Student: The target is an HTH arsR-type domain-containing protein from Actinomycetota: MHALDILGDPVRRRLVEVLAQGPQPAGALVDLVGGEFAISQPAISRHLRLLRENGFADADIDGTRRIYHLRADGLDAAAAYLERLRSPMSQRLDALHTEIARGRSSRRREAAVAEPDHEAAASGIPITPAQEAS

The starting nanobody, numbered sequentially along its chain, is: EVQLVESGGGLVQPGGSLRLSCTTSTSFFRVEAMGWYRQAPGKQRELVASITRDGRTKYADSMKGRFTISRDNARNTVFLEMNNLTTEDTAVYYCNALVEISEPLALPYWGQGTQVTVSS

Tutor: Every structure and outcome here is predicted by computation, and none is measured.

Student: The first step is Glu103→Ala in the binder's CDR3. The glutamate forms salt bridges with target Arg49 and Arg52, and backbone hydrogen bonds with Ser45 and Arg49. What happens?

Tutor: The variant is inferior by the score and has no reliable pose. Alanine cannot pair with arginine, so this positive stretch of target helix probably needs an acidic partner.

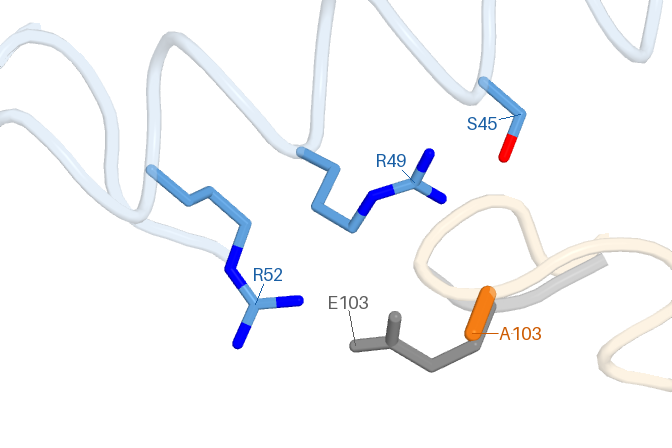
Glu103→Ala beside target Ser45, Arg49 and Arg52, with the old side chain gray, the new one orange and target residues blue. The close-ups each come from a single predicted structure, whose polar contacts are dashed; the text follows the consensus of the predictions, so the two can differ.

Student: In CDR2, binder Lys58 makes a salt bridge with target Asp62. What about Lys58→Asn?

Tutor: That is inferior by the score, and the binder's placement becomes uncertain. Asparagine is shorter and neutral, so losing the charge pair is the likely cost.

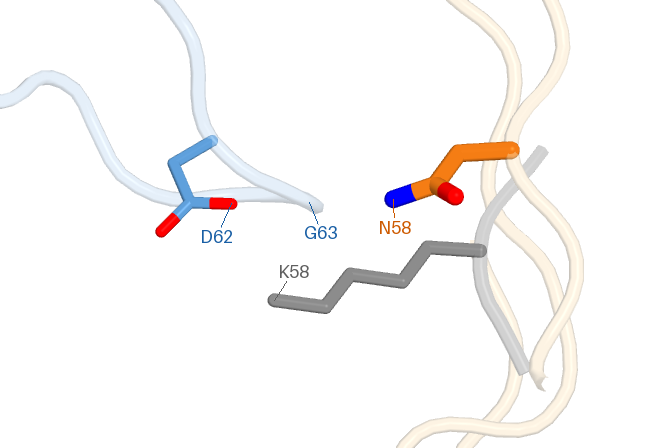
Lys58→Asn with target Asp62 and Gly63.

Student: And Glu32→Asp in CDR1, where the glutamate only grazes target Ile61 and Arg66?

Tutor: The two are about level by the score, so the starting design remains the running best. The aspartate forms a salt bridge with Arg66, but a charge pair at the edge of an interface may gain little more than it gives up in contact with water.

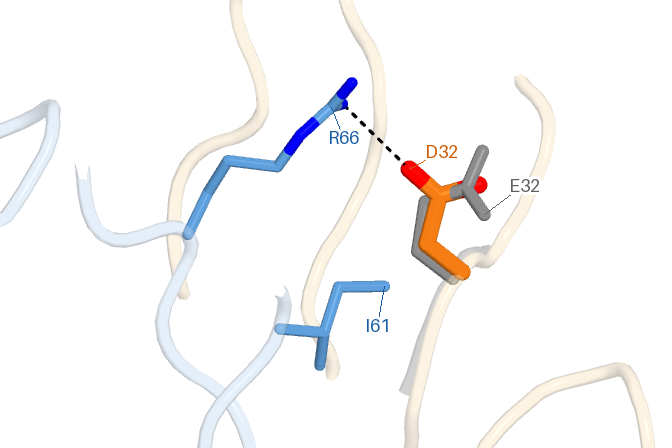
Glu32→Asp with target Ile61 and Arg66.

Student: Binder Leu107, in CDR3, rests against target Ala26. How does Leu107→Ile fare?

Tutor: It is far inferior by the score, with no dependable pose. Isoleucine is just as greasy but branches closer to the backbone, which suggests that shape matters here.

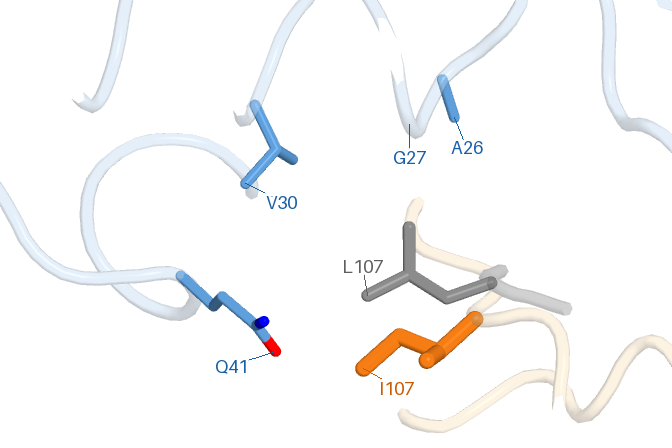
Leu107→Ile, overlaid on the earlier pose, with target Ala26, Gly27, Val30 and Gln41.

Student: What if Leu107→Tyr puts a ring at that same Ala26 contact?

Tutor: Again the result is far inferior by the score, and no convincing complex emerges. The long, polar-tipped ring may not fit where leucine does.

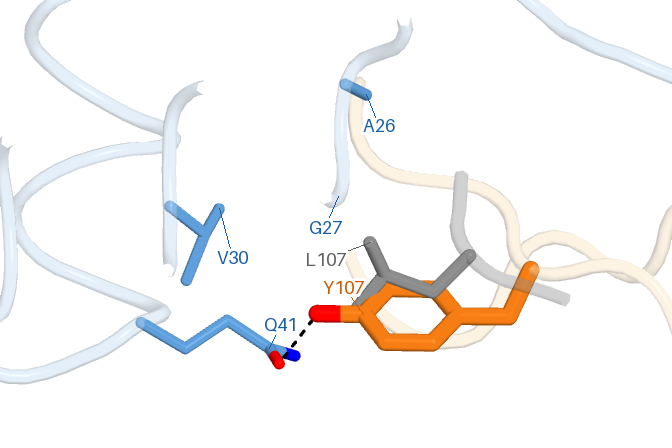
Leu107→Tyr with target Ala26, Gly27, Val30 and Gln41.

Student: Back at the binder lysine that pairs with target Asp62, what does Lys58→Tyr do?

Tutor: It comes out inferior by the score. The tyrosine keeps no consistent contact with the target. Since both a small and a large neutral residue lose ground, the positive charge seems to be what counts.

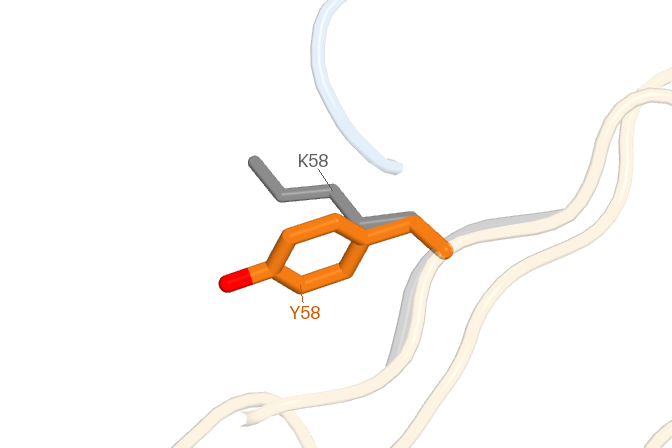
Lys58→Tyr, with the old binder overlaid on the new pose and no target residue near enough to draw.

Student: Binder Pro104, in CDR3, lies against target Leu48, Arg49 and Arg52, with backbone hydrogen bonds to Arg66 and Tyr68. What comes of Pro104→Asp?

Tutor: This replacement is superior by the score and joins the running best. The aspartate forms salt bridges with Arg52 and Arg66, touches Arg49, and makes backbone hydrogen bonds with Ser45 and Tyr68. Binder Glu100 gives up its bridge to Arg66, and binder Ser102 and Glu103 lose backbone bonds to Ser45, while framework Tyr37 gains packing on target Thr64. A negative charge among the arginines probably outweighs the losses.

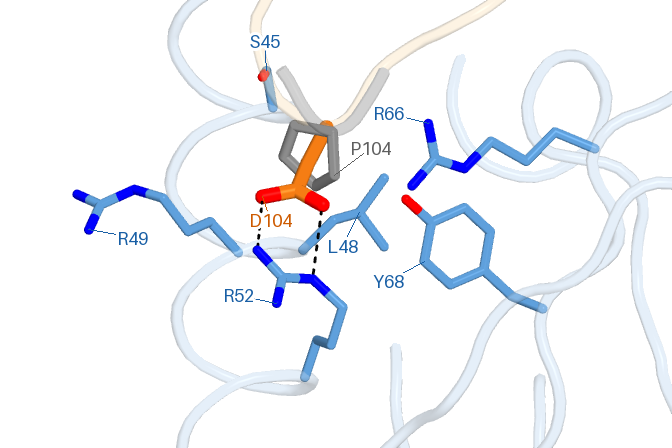
Pro104→Asp with target Ser45, Leu48, Arg49, Arg52, Arg66 and Tyr68.

Student: Next door, binder Leu105 touches target Val30, Gln41 and Ser45. How about Leu105→Ile?

Tutor: By the score it is far inferior to the running best. Isoleucine keeps Val30 and Ser45 but misses Gln41. Binder Leu107 also comes off target Ala26, and Tyr37 loses its new packing, so the altered branching may shift the loop and the binder with it.

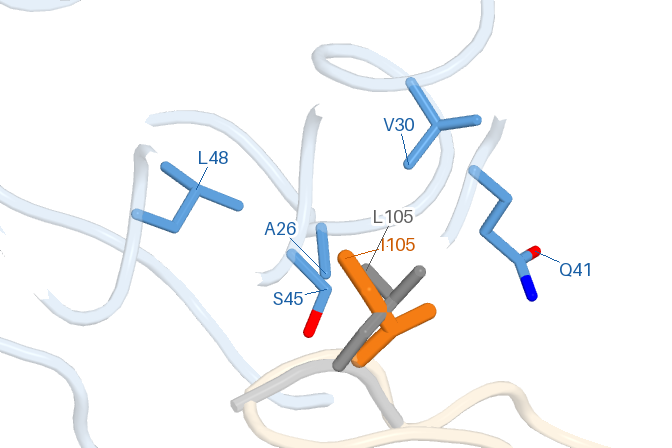
Leu105→Ile with target Ala26, Val30, Gln41, Ser45 and Leu48.

Student: Binder Ile101, also in CDR3, leans on target Gln41. What does Ile101→His bring?

Tutor: A design that is superior by the score, so His101 is carried forward alongside Asp104. The histidine itself has no lasting target contact. Binder Asp104 now packs against target Tyr68 and trades its backbone bond there for a side-chain one, and binder Glu103 picks up a bridge to Arg52. Meanwhile binder Leu98 leaves Arg66, and binder Ser102 loses its bond to Ser45. The benefit may be indirect, through how the loop settles.

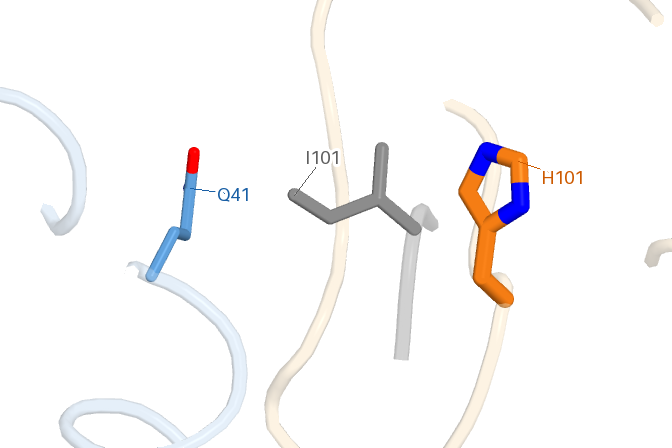
Ile101→His with target Gln41.

Student: Binder Asp104 now bridges to target Arg52, hydrogen bonds with Ser45 and Tyr68, and packs against Leu48, Arg49 and Tyr68. What about Asp104→Tyr?

Tutor: It is inferior by the score. The tyrosine lies against Arg49 and Arg52 and hydrogen bonds with target Glu53 and, through the backbone, Tyr68. But both binder positions 103 and 104 lose their bridges to Arg52, and binder Arg56 loses its bond to the backbone of target Ile61. The new contacts apparently cannot make up for these.

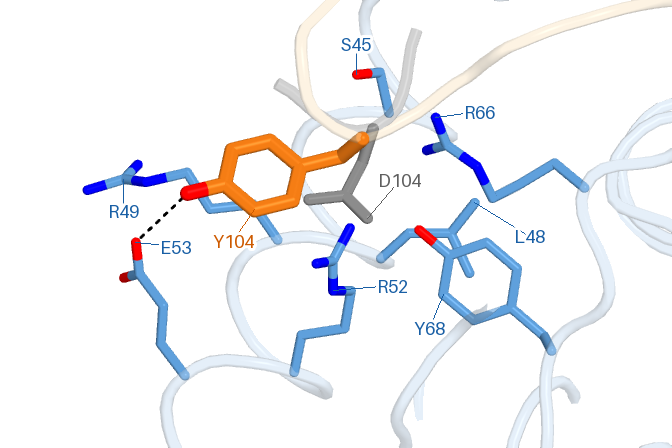
Asp104→Tyr with target Ser45, Leu48, Arg49, Arg52, Glu53, Arg66 and Tyr68.

Student: In the running best, binder Leu107 sits against target Gln41. How does Leu107→Ser do?

Tutor: The score marks it far inferior. Serine holds no stable contact, and binder Tyr37, Arg56 and Glu103 each lose an interaction. Taken with isoleucine and tyrosine, this suggests that leucine's particular size and shape help seat the loop.

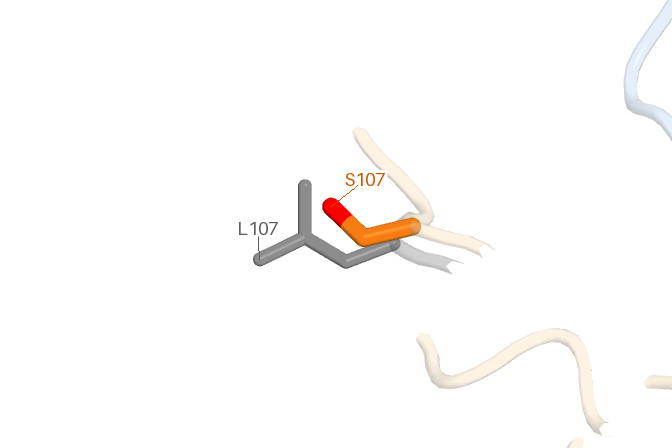
Leu107→Ser, with the old binder overlaid on the new pose and no target residue near enough to draw.

Student: Asp104→Glu lengthens the binder acid that meets target Arg52, Ser45 and Tyr68. What is the outcome?

Tutor: Far inferior by the score, even with the charge preserved. Glutamate still bridges to Arg52 and bonds with Tyr68, but the backbone bond to Ser45 goes. Binder Glu103 leaves Arg49, and binder Arg56 lets go of Ile61. The extra carbon probably nudges the loop out of position.

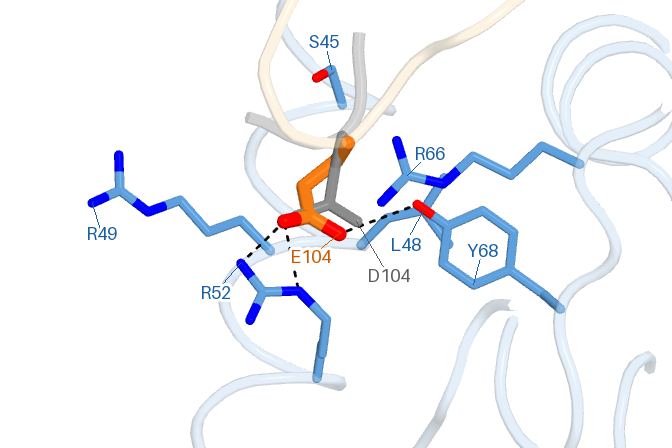
Asp104→Glu with target Ser45, Leu48, Arg49, Arg52, Arg66 and Tyr68.

Student: Binder Leu98, early in CDR3, packs against target Ile61 and Thr64. And with Leu98→Tyr?

Tutor: That design is far inferior by the score and lacks a trustworthy pose. The ring is probably too bulky to fit against the target's strand and turn.

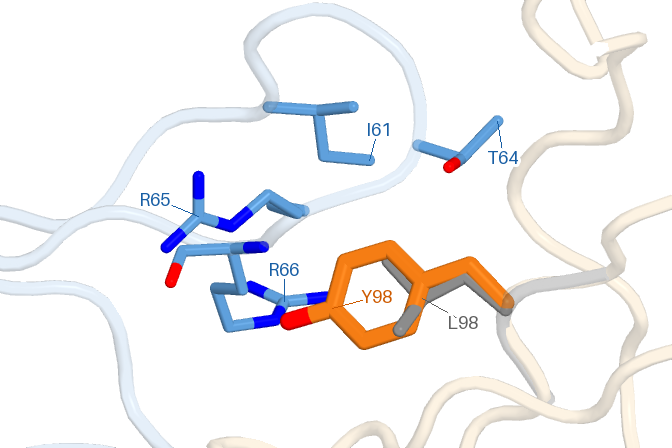
Leu98→Tyr, overlaid on the earlier pose, with target Ile61, Thr64, Arg65 and Arg66.

Student: In CDR2, binder Ser50 touches target Gly63. What follows from Ser50→Asn?

Tutor: The variant proves far inferior by the score, with its docking left uncertain. Glycine lets a partner come very close to the backbone, so even a modestly larger side chain may crowd this turn.

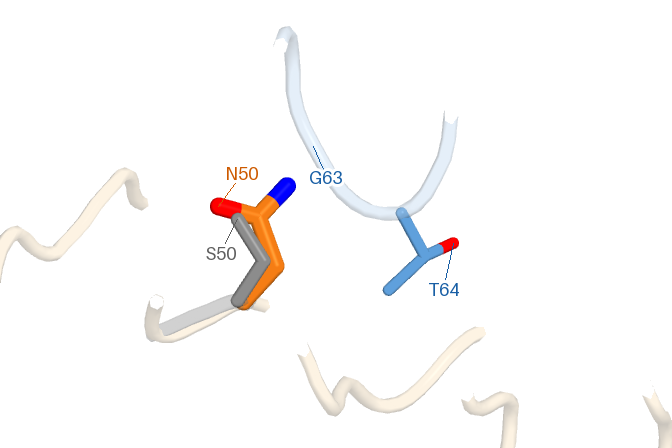
Ser50→Asn with target Gly63 and Thr64.

Student: Binder Asn96, at the base of CDR3, hydrogen bonds with target Thr64. How does Asn96→Tyr compare?

Tutor: It too is far inferior by the score, and no clear pose is found. Tyrosine can hydrogen bond, but its hydroxyl sits much farther out, and its ring likely takes space that Thr64 needs.

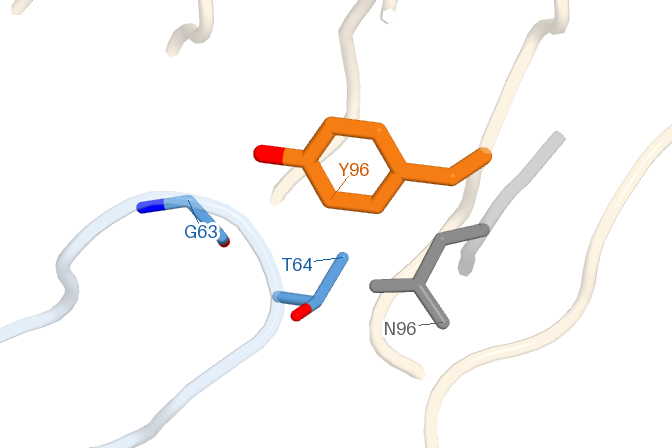
Asn96→Tyr with target Gly63 and Thr64.

Student: Asp104→Asn puts an amide where the binder's acid meets target Arg52, Ser45 and Tyr68. What then?

Tutor: By the score, it is far inferior. Asparagine touches Arg49 and makes a backbone bond with Tyr68, but the Arg52 salt bridge becomes an ordinary hydrogen bond, and the Ser45 and Leu48 contacts disappear. With the glutamate result, this suggests that both charge and short reach matter. The contacts do not explain why tyrosine suffers less than either.

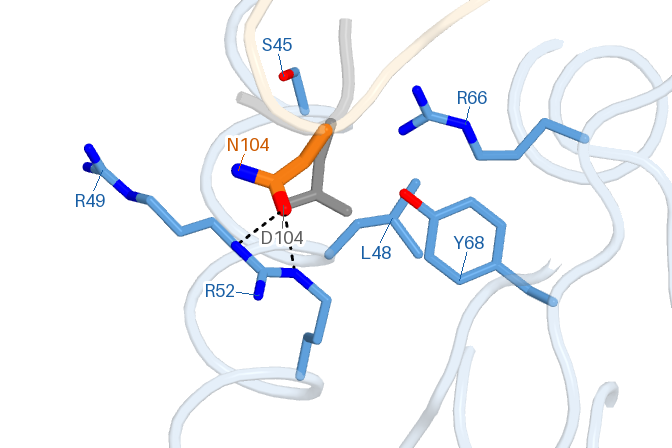
Asp104→Asn with target Ser45, Leu48, Arg49, Arg52, Arg66 and Tyr68.

Student: Which design is best overall?

Tutor: The one with Pro104→Asp and Ile101→His. It is far superior to the start by the score, though its predicted interface carries only moderate confidence. Its sequence is: EVQLVESGGGLVQPGGSLRLSCTTSTSFFRVEAMGWYRQAPGKQRELVASITRDGRTKYADSMKGRFTISRDNARNTVFLEMNNLTTEDTAVYYCNALVEHSEDLALPYWGQGTQVTVSS

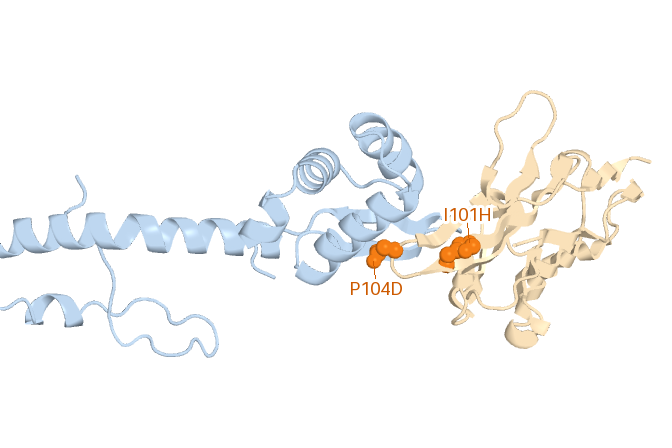
The final complex, with the target pale blue, the binder pale orange and the side chains that differ from the start as orange spheres.

Student: So what does this target want from a binder?

Tutor: The predictions favor acidic residues facing the target's Arg49 and Arg52: glutamate at binder position 103, despite the like charge of nearby target Glu53, and specifically aspartate at 104. They favor leucines at binder 105 and 107, beside target Gln41, while histidine is preferred to isoleucine at 101 without a steady contact of its own.

Around the target's Ile61 to Thr64, they favor lysine at binder 58 to pair with Asp62, a small serine at 50, asparagine at 96 and leucine at 98. Binder Ala33, Tyr37, Thr52 and Arg56 also make contact there, but are untested.

The predictions argue against neutralizing the charges at 58, 103 or 104, or adding bulk near the target's Gly63 and Thr64. Even leucine to isoleucine at 105 or 107, or aspartate to glutamate at 104, is expected to cost heavily.